Engineer: What is the target?

Analyst: A CDGSH-type zinc finger protein from Actinomycetes, possibly just one domain of it. The binder is an antibody Fv. All structures and binding effects here are computed, not measured, and may be mistaken.

Engineer: The target sequence is: MTDDSAPEANSQTKPTTIKTVDNGPLQIKGAAQLVDHDGNSYDTGKTIFLCRCGESRNKPFCDGSHAKVGFVAGQRAAAAEQAQDA

The starting Fv is: VH: QVQLQESGPGLVKPSETLSLTCTVSGGDLEYDEWSWIRQPPGKGLEWIGYIYLYAIKNYNPSLKSRVTISVDTAKNQFSLNLNSVTAADTAVYYCARGGSLKVLSGRSFKIIDVWGQGTPVTVSS VL: DIVMTQSPLSLPVTPGEPASMSCRSSQSVVNRYGYSLLDWYLQKPGQSPQLLIYLASNRFSGVSDRFSGSGSGTNFTLKISRVEAEDVGVYYCMQDLDFPYTFGPGTKVDIK

Predicted starting complex, target first:
């Protein structure tokens, strides 16, 4: 980096991201605390991978089981409609 | 077109750590399963383990206490470390990709579909 | 571990004739949606393995239609409709339903 960059017109604090990996887990990057039903924290790495397929033998974490059942989830945000909770 | 190439020392002394690197060209490492598999002389194939999404690892339980598979994203490489080797670890070592293959139903499975050329490793004094 | 066995271990063949070999697993390799997680690989002399058939019966891209896979559960068959000289090598089945992934001992195909 040779030059200081000017601030972006839309400077936003980076949010924690949750990515829907095609046919695979939710991938969480950024500050997040994962807790069980009783509020106890899981030990996690800096990126968290959560099961979407329901097949993991190490829930809530992804263990690769989605690949063994041919799990399909390839939706894109532009096509989705979401209901608000009451 | 994805290609894989193993590299590392061909001779390792007993009790030391075997370290191999697989260089991936023609694709990135992010979404496929990246495996190590070995073949002792004149014998069949043994799956060692894989890494997925840079962090999700599954290892053969027979080797789990001695094995680490890791990724270097800057070099587009993944690596095998096998600690405390003995003569039983003498083999040809392959890196391999579990790529996405579809079936007619539309389901997509990770199937080992690309292999490196293999690198022979001898464990000897 | 799921133990894979193959027969015959040695299969001498005559070019132009069909060939058949079997793979058996110590337990079912079928997932709960009915897919058999059983793949076939060929290792030609001096080469690394290459994928032939995945999920019991799906031919990989570029593989000759002389190859076909069939079977379910614990018993699987690979057939070559007309053997050619380039088919020489060791054929391995592999299950990838459960960890560790395991290979059969191989069927070595040689020209008579």
């Amino acid at each position: 980096m040779t030059d200081d960059s000017a601030p972006e017109a839309n400077s936003q604090t980076k949010p924690t991201t949750i990515k829907t990996v095609d046919n695979g887990p939710l991938q969480i990057k950024g500050a997040a605390q994962l807790v069980d039903h009783d509020g106890n924290s899981y030990d996690t790495g800096k990126t968290i991978f959560l099961c979407r397929c329901g097949e993991s033998r190490n829930k809530p974490f992804c263990d690769g089981s989605h690949a063994k059942v041919g799990f399909v989830a390839g939706q894109r945000a532009a096509a989705a409609e979401q209901a608000q909770d009451a | 077109q994805v290609q894989l190439q193993e590299s590392g020392p061909g001779l390792v002394k007993p009790s030391e750590t075997l370290s191999l690197t697989c260089t991936v060209s023609g694709g990135d490492l992010e979404y496929d399963e990246w495996s190590w598999i070995r073949q002792p002389p004149g014998k069949g194939l043994e799956w060692i383990g894989y890494i997925y999404l840079y962090a999700i690892k599954n290892y053969n339980p027979s080797l789990k206490s001695r094995v680490t598979i890791s990724v270097d994203t800057a070099k587009n490489q993944f690596s095998l470390n096998l600690n405390s080797v003995t003569a039983a670890d003498t083999a040809v070592y392959y890196c391999a990709r579990g790529g996405s293959l579809k079936v007619l139903s539309g389901r997509s499975f990770k199937i080992i579909d690309v292999w490196g050329q293999g690198t022979p490793v001898t464990v000897s004094s | 571990d799921i133990v894979m066995t193959q027969s015959p271990l040695s299969l001498p063949v005559t070019p132009g004739e069909p060939a058949s070999m079997s793979c058996r697993s110590s337990q079912s390799v079928v997932n709960r949606y009915g897919y058999s997680l059983l793949d076939w690989y060929l290792q030609k002399p001096g080469q690394s393995p290459q994928l032939l058939i995945y999920l019991a019966s799906n031919r990989f891209s570029g593989v000759s239609d002389r190859f076909s896979g069939s079977g379910s559960g614990t018993n699987f068959t690979l057939k070559i409709s007309r053997v050619e000289a380039e088919d020489v090598g060791v054929y391995y089945c592999m299950q990838d339903l459960d960890f560790p992934y395991t290979f059969g001992p191989g069927t070595k195909v040689d020209i008579k």

Where is the site?

Analyst: It spans a strand surface around Val21, Pro25 and Phe49, the stretch from Cys62 to Val72 with its short helix, and nearby Glu55. Target residues have no prefix, while H: and L: mark the antibody's heavy and light chains, numbered sequentially.

Engineer: The first step is H:Asn58Asp + H:Gly106Tyr. The asparagine hydrogen-bonds to Asp63's backbone, and the glycine grazes Val72. Would the grip loosen?

Analyst: Yes, it is predicted to, and no reliable pose emerges. A carboxylate near Asp63 may be repelled, or tyrosine may crowd the loop. The start remains the working design.

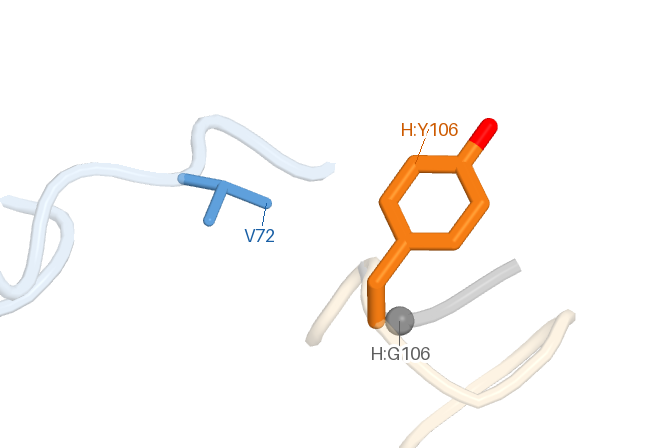
H:Gly106Tyr beside Val72, with the old residue gray, the new orange and the target blue, as in all close-ups. In every panel, a dashed line is a polar contact in that particular model; a bond that most other predictions lack is treated as absent in the text.

Engineer: H:Phe109, in CDR-H3, packs against Lys68, Val69 and Gly70. How does H:Phe109Met compare?

Analyst: It is predicted to bind worse and is dropped. Methionine keeps only Gly70, suggesting that a flexible chain covers this surface less well than a flat ring.

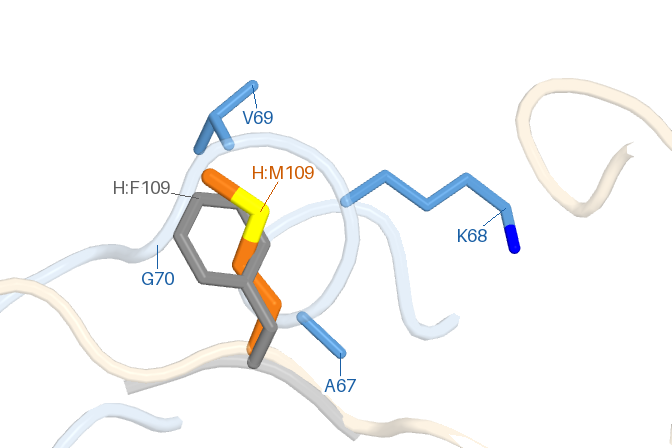
H:Phe109Met with Ala67 through Gly70.

Engineer: And H:Phe109Ile, replacing the same ring: enhancing, neutral or detrimental?

Analyst: Detrimental in the prediction, so phenylalanine stays. Isoleucine packs only on Lys68. Contacts shift elsewhere, including a new H:Glu33 salt bridge to Lys68 and lost H:Leu53 packing on Val21, but the gains apparently don't compensate.

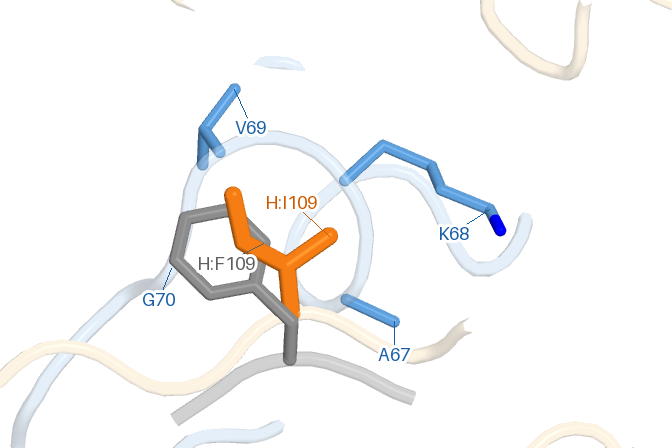
H:Phe109Ile with Ala67 through Gly70.

Engineer: H:Phe109Gly + H:Lys110Arg also changes the neighboring lysine, which rests on Ala67. Worth keeping?

Analyst: No, predicted binding declines sharply, with no dependable pose. Losing the ring is a likely cause, though arginine may contribute.

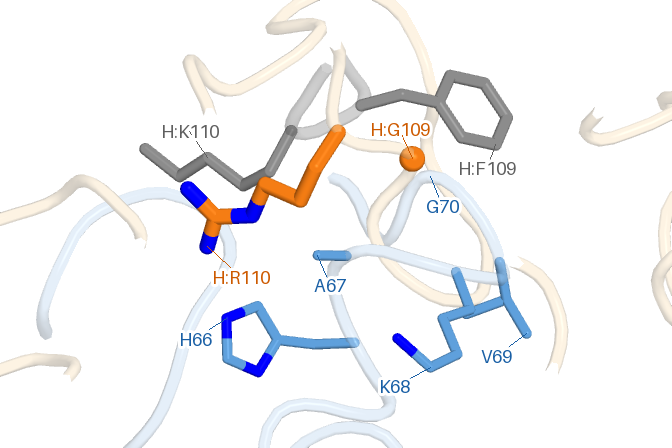
H:Phe109Gly + H:Lys110Arg, overlaid on the earlier pose, with His66 through Gly70.

Engineer: In CDR-L3, L:Asp96Asn + L:Leu97Phe replaces residues that only brush Lys68. Is affinity lost?

Analyst: No, predicted affinity is preserved, and the working design stands. L:Asn96 remains marginal. L:Phe97 hydrogen-bonds to Lys68 through its backbone, which needs no particular side chain.

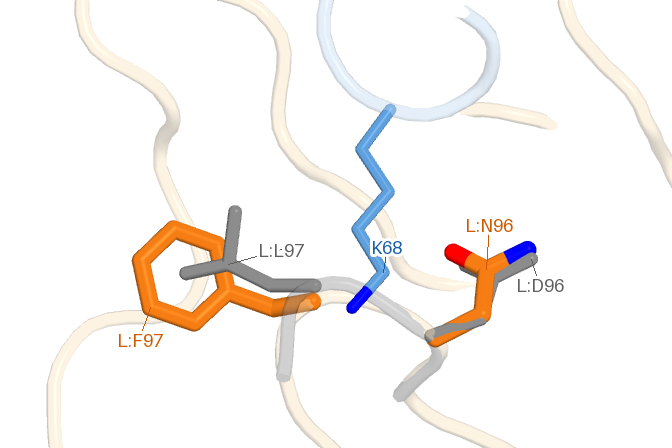
L:Asp96Asn + L:Leu97Phe near Lys68.

Engineer: L:Ser36Asn + L:Asp96Asn pairs that aspartate replacement with one at a serine lacking steady target contact. Will it bind worse?

Analyst: No, about equally in the model, so neither is adopted. Their contacts are unchanged, and both side chains seem peripheral.

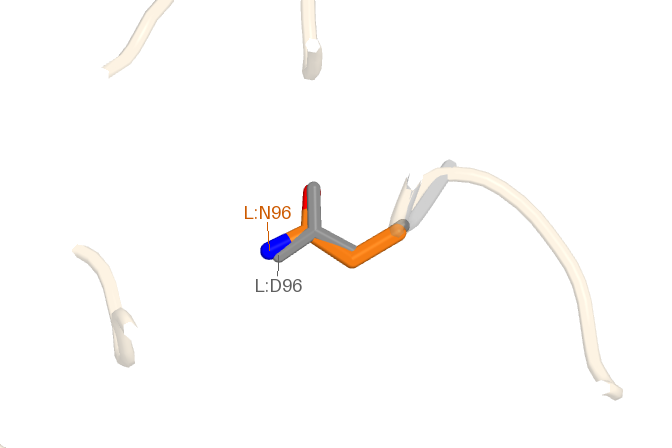
L:Asp96Asn, with no target residue close enough to draw.

Engineer: H:Ile56, in CDR-H2, lies against Phe49, Cys62 and Asp63. Would H:Ile56Phe lose grip?

Analyst: No, the predicted grip tightens, and this becomes the working design. Phenylalanine keeps those partners and reaches Gly64. Its broader face probably covers the patch better, outweighing the loss of H:Asn58's hydrogen bond to Asp63.

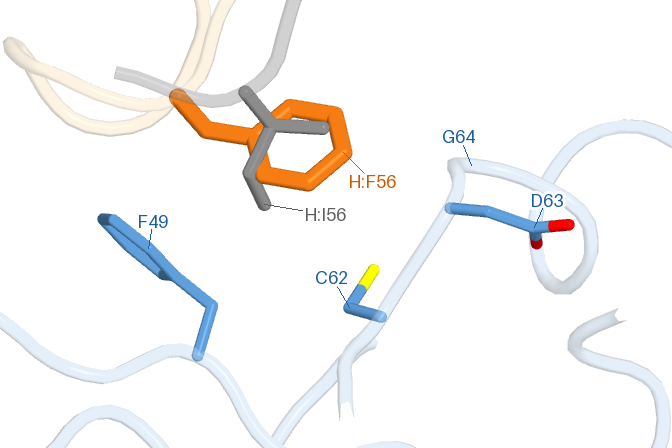
H:Ile56Phe with Phe49, Cys62, Asp63 and Gly64.

Engineer: L:Leu37, in CDR-L1, packs on Lys68. How does L:Leu37Asp compare with that design?

Analyst: Predicted binding is far worse, with no trustworthy pose, so leucine stays. An acid beside lysine sounds attractive, but leucine probably shelters the lysine's hydrocarbon stem, where burying a charge is costly.

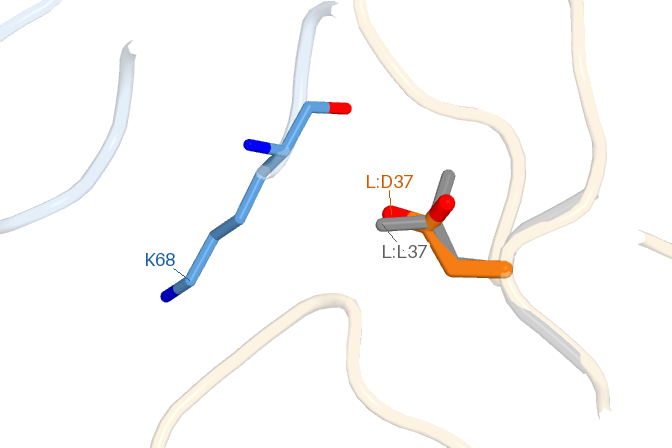
L:Leu37Asp, overlaid on the earlier pose, beside Lys68.

Engineer: H:Tyr52 packs on Pro25 and His66, and L:Leu97's backbone now bonds to Lys68. How would you classify H:Tyr52Arg + L:Leu97Val?

Analyst: Strongly detrimental, by prediction, and discarded. The complex has no clear pose. Arginine may be a poor match for the proline and histidine rings, but valine's share can't be separated.

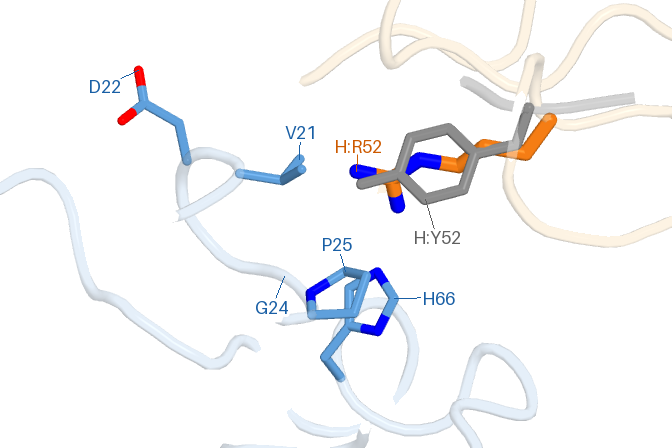
H:Tyr52Arg with Val21, Asp22, Gly24, Pro25 and His66.

Engineer: Would H:Tyr52Ile alone be worth keeping at that Pro25 and His66 contact?

Analyst: No, computed binding falls steeply, again without a settled pose. Hydrophobicity alone seems insufficient, and the site probably favors tyrosine's aromatic face and reach.

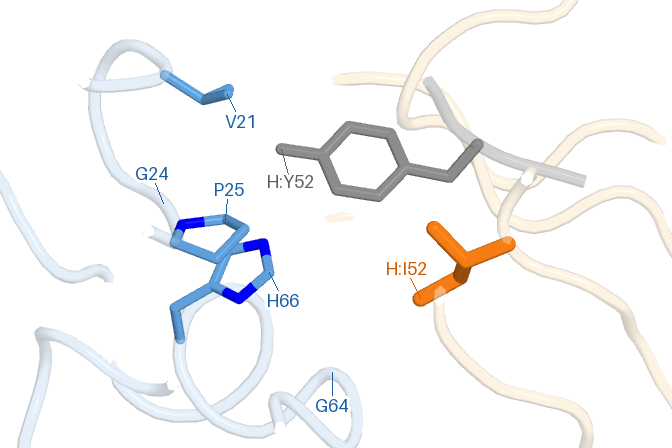
H:Tyr52Ile with Val21, Gly24, Pro25, Gly64 and His66.

Engineer: H:Arg107 bonds to Val69's backbone and packs on Gly70, while L:Tyr33 bonds to Glu55 and packs on Val69. Does H:Arg107Thr + L:Tyr33Trp lose affinity?

Analyst: Yes, a large loss is predicted, and the pair is dropped. No convincing pose forms. Threonine may be too short to reach the backbone, and tryptophan lacks the hydroxyl, so either could be responsible.

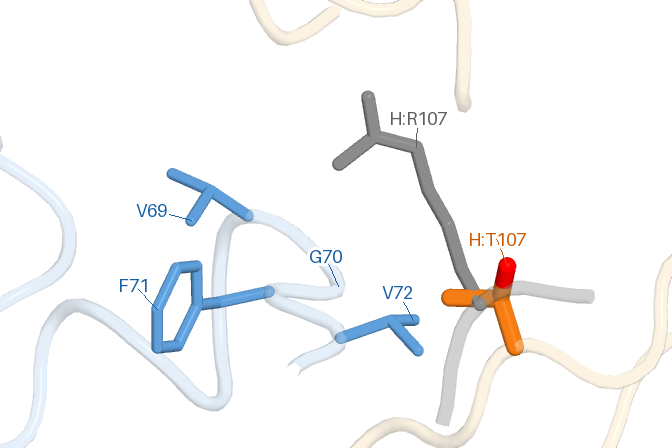
H:Arg107Thr with Val69 through Val72.

Engineer: H:Phe109Tyr adds a hydroxyl to the ring lying on Lys68, Val69 and Gly70. Will it bind worse?

Analyst: Yes, worse in the model, so it isn't kept. Tyrosine retains the packing and bonds to Val69's backbone. Other hydrogen bonds appear, but those from L:Tyr33 to Glu55 and L:Leu97 to Lys68 vanish. Accommodating the hydroxyl may disturb its neighbors.

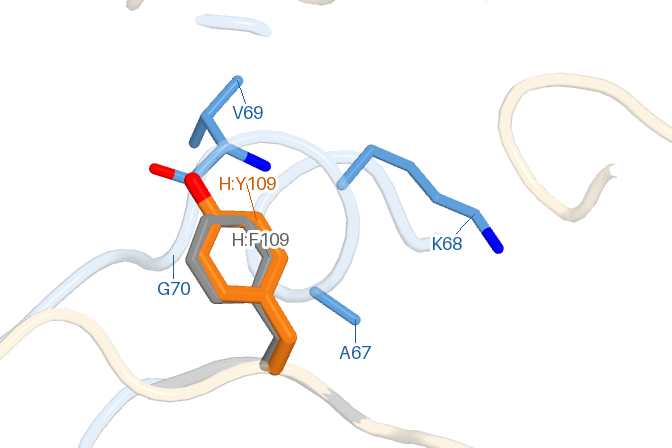
H:Phe109Tyr with Ala67 through Gly70.

Engineer: L:Arg32 packs against Glu55 and forms a salt bridge with it. Would L:Arg32Asn loosen the grip?

Analyst: No, the predicted grip stays about the same, and the working design is unchanged. Asparagine hardly reaches Glu55, so the bridge seems to add little, perhaps because water competes for both charges.

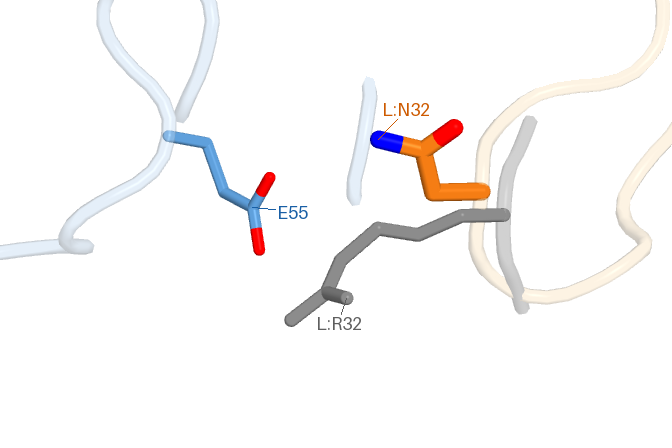
L:Arg32Asn beside Glu55.

Engineer: L:Asp98 lightly touches Arg57 and Lys68. How does L:Asp98Ser compare?

Analyst: It is expected to bind comparably and isn't adopted. Serine only skims Lys68, so the acid appears dispensable.

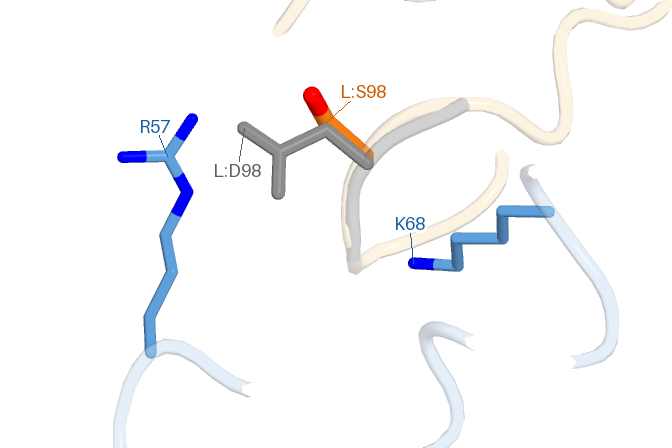
L:Asp98Ser with Arg57 and Lys68.

Engineer: Back at the ring on Lys68, Val69 and Gly70, how would you classify H:Phe109Val?

Analyst: Severely detrimental in the prediction, with no credible pose, so phenylalanine remains. Valine is probably too small to span that surface.

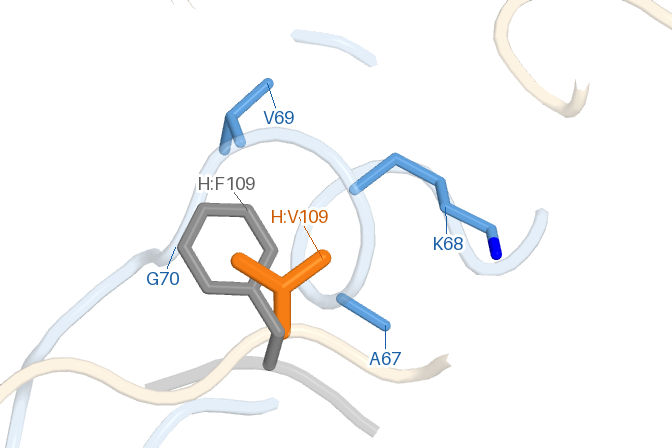
H:Phe109Val with Ala67 through Gly70.

Engineer: H:Tyr54 has no steady contact, and H:Ser108 grazes Asn23, Gly70, Phe71 and Val72. Is H:Tyr54Glu + H:Ser108Pro worth keeping?

Analyst: Yes, predicted binding improves, making this the working design. Proline packs on Asn23, Gly70 and Phe71, while glutamate just brushes Lys29. H:Arg107's hydrogen bond moves from Val69 to Gly70, H:Lys110 gains a backbone bond with Ala67, and L:Tyr101 packs on Lys68. Proline may stiffen CDR-H3 and glutamate may add attraction, but neither is tried alone.

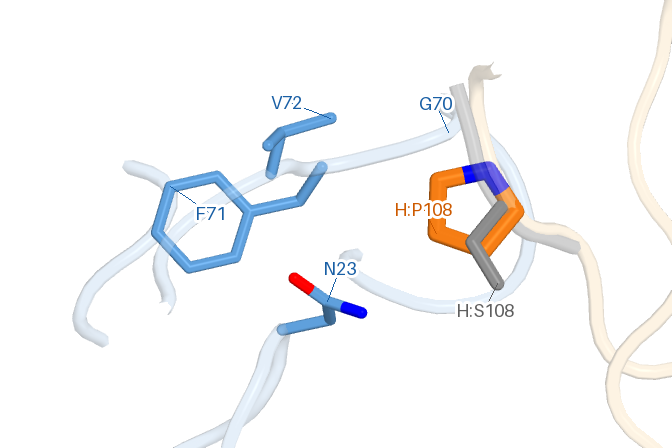
H:Ser108Pro with Asn23, Gly70, Phe71 and Val72.

Engineer: L:Asp96Asn + L:Tyr101His changes that tyrosine on Lys68 and the aspartate barely touching it. Does affinity drop?

Analyst: No, modelled affinity holds, and the pair isn't carried forward. The histidine and the asparagine's backbone both bond to Lys68, while the backbone bonds of H:Lys110 and L:Leu97 disappear. It looks like an even exchange.

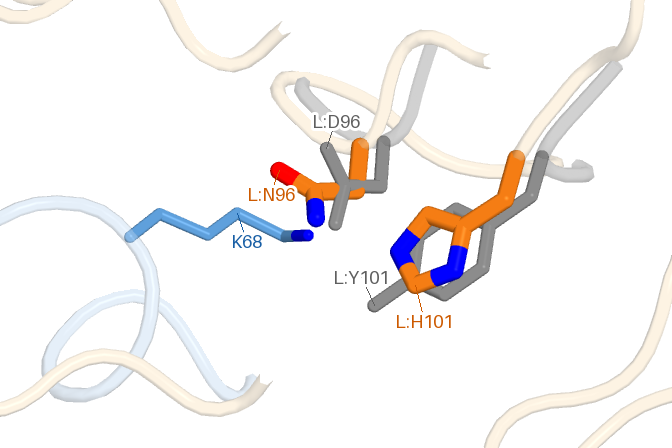
L:Asp96Asn + L:Tyr101His around Lys68.

Engineer: H:Asn58 now only grazes Asp63, and H:Leu104 has no steady contact. Will H:Asn58His + H:Leu104Pro bind worse?

Analyst: Yes, far worse by prediction, so both are dropped. Neither position's own contacts change, but H:Tyr52 loses Pro25, H:Phe56 loses Gly64, and H:Lys110 loses its bond to Ala67. Proline could distort CDR-H3, or histidine could nudge CDR-H2.

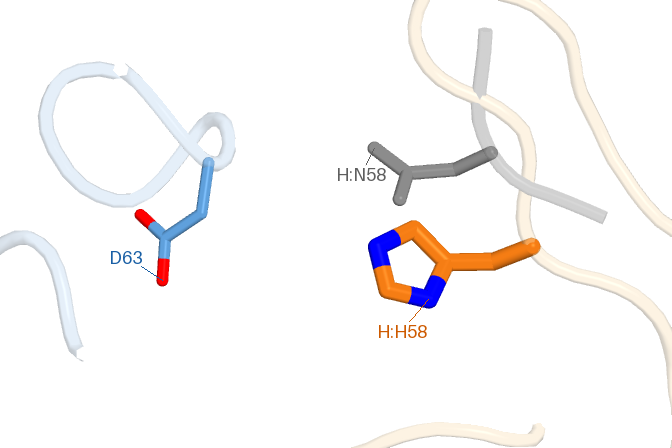
H:Asn58His beside Asp63.

Engineer: Which design is best overall?

Analyst: The one carrying H:Tyr54Glu + H:Ile56Phe + H:Ser108Pro. It is predicted to bind far better than the start, with moderate confidence in the interface. Its sequence is: VH: QVQLQESGPGLVKPSETLSLTCTVSGGDLEYDEWSWIRQPPGKGLEWIGYIYLEAFKNYNPSLKSRVTISVDTAKNQFSLNLNSVTAADTAVYYCARGGSLKVLSGRPFKIIDVWGQGTPVTVSS VL: DIVMTQSPLSLPVTPGEPASMSCRSSQSVVNRYGYSLLDWYLQKPGQSPQLLIYLASNRFSGVSDRFSGSGSGTNFTLKISRVEAEDVGVYYCMQDLDFPYTFGPGTKVDIK

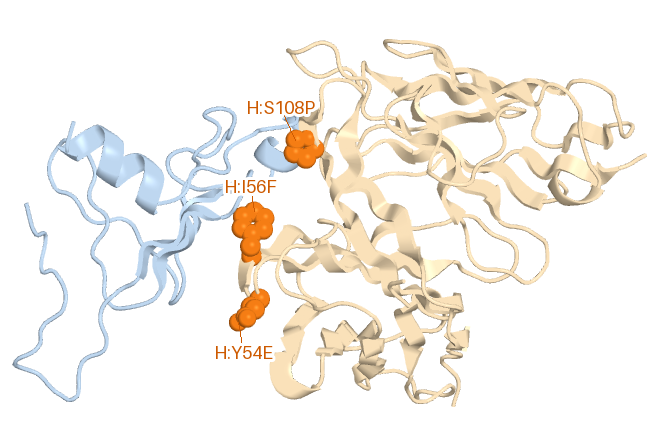
The final complex, with the target pale blue, the binder pale orange and side chains differing from the start as orange spheres.

Engineer: So what does this target want from a binder?

Analyst: The predictions favor well-fitted rings: H:Tyr52 on Pro25 and His66, H:Phe56 across Phe49 and Cys62 through Gly64, and H:Phe109 along Lys68 through Gly70, where even tyrosine does worse. They also favor nonpolar L:Leu37 against Lys68. H:Pro108 with H:Glu54 is supported as a pair, as is retaining H:Arg107 with L:Tyr33. L:Arg32 and the tested CDR-L3 positions around Lys68 tolerate some change.

The models argue against aliphatic replacements for H:Tyr52 or H:Phe109, an acid in place of L:Leu37, and assuming that an extra hydrogen bond or salt bridge will make up for disturbed packing.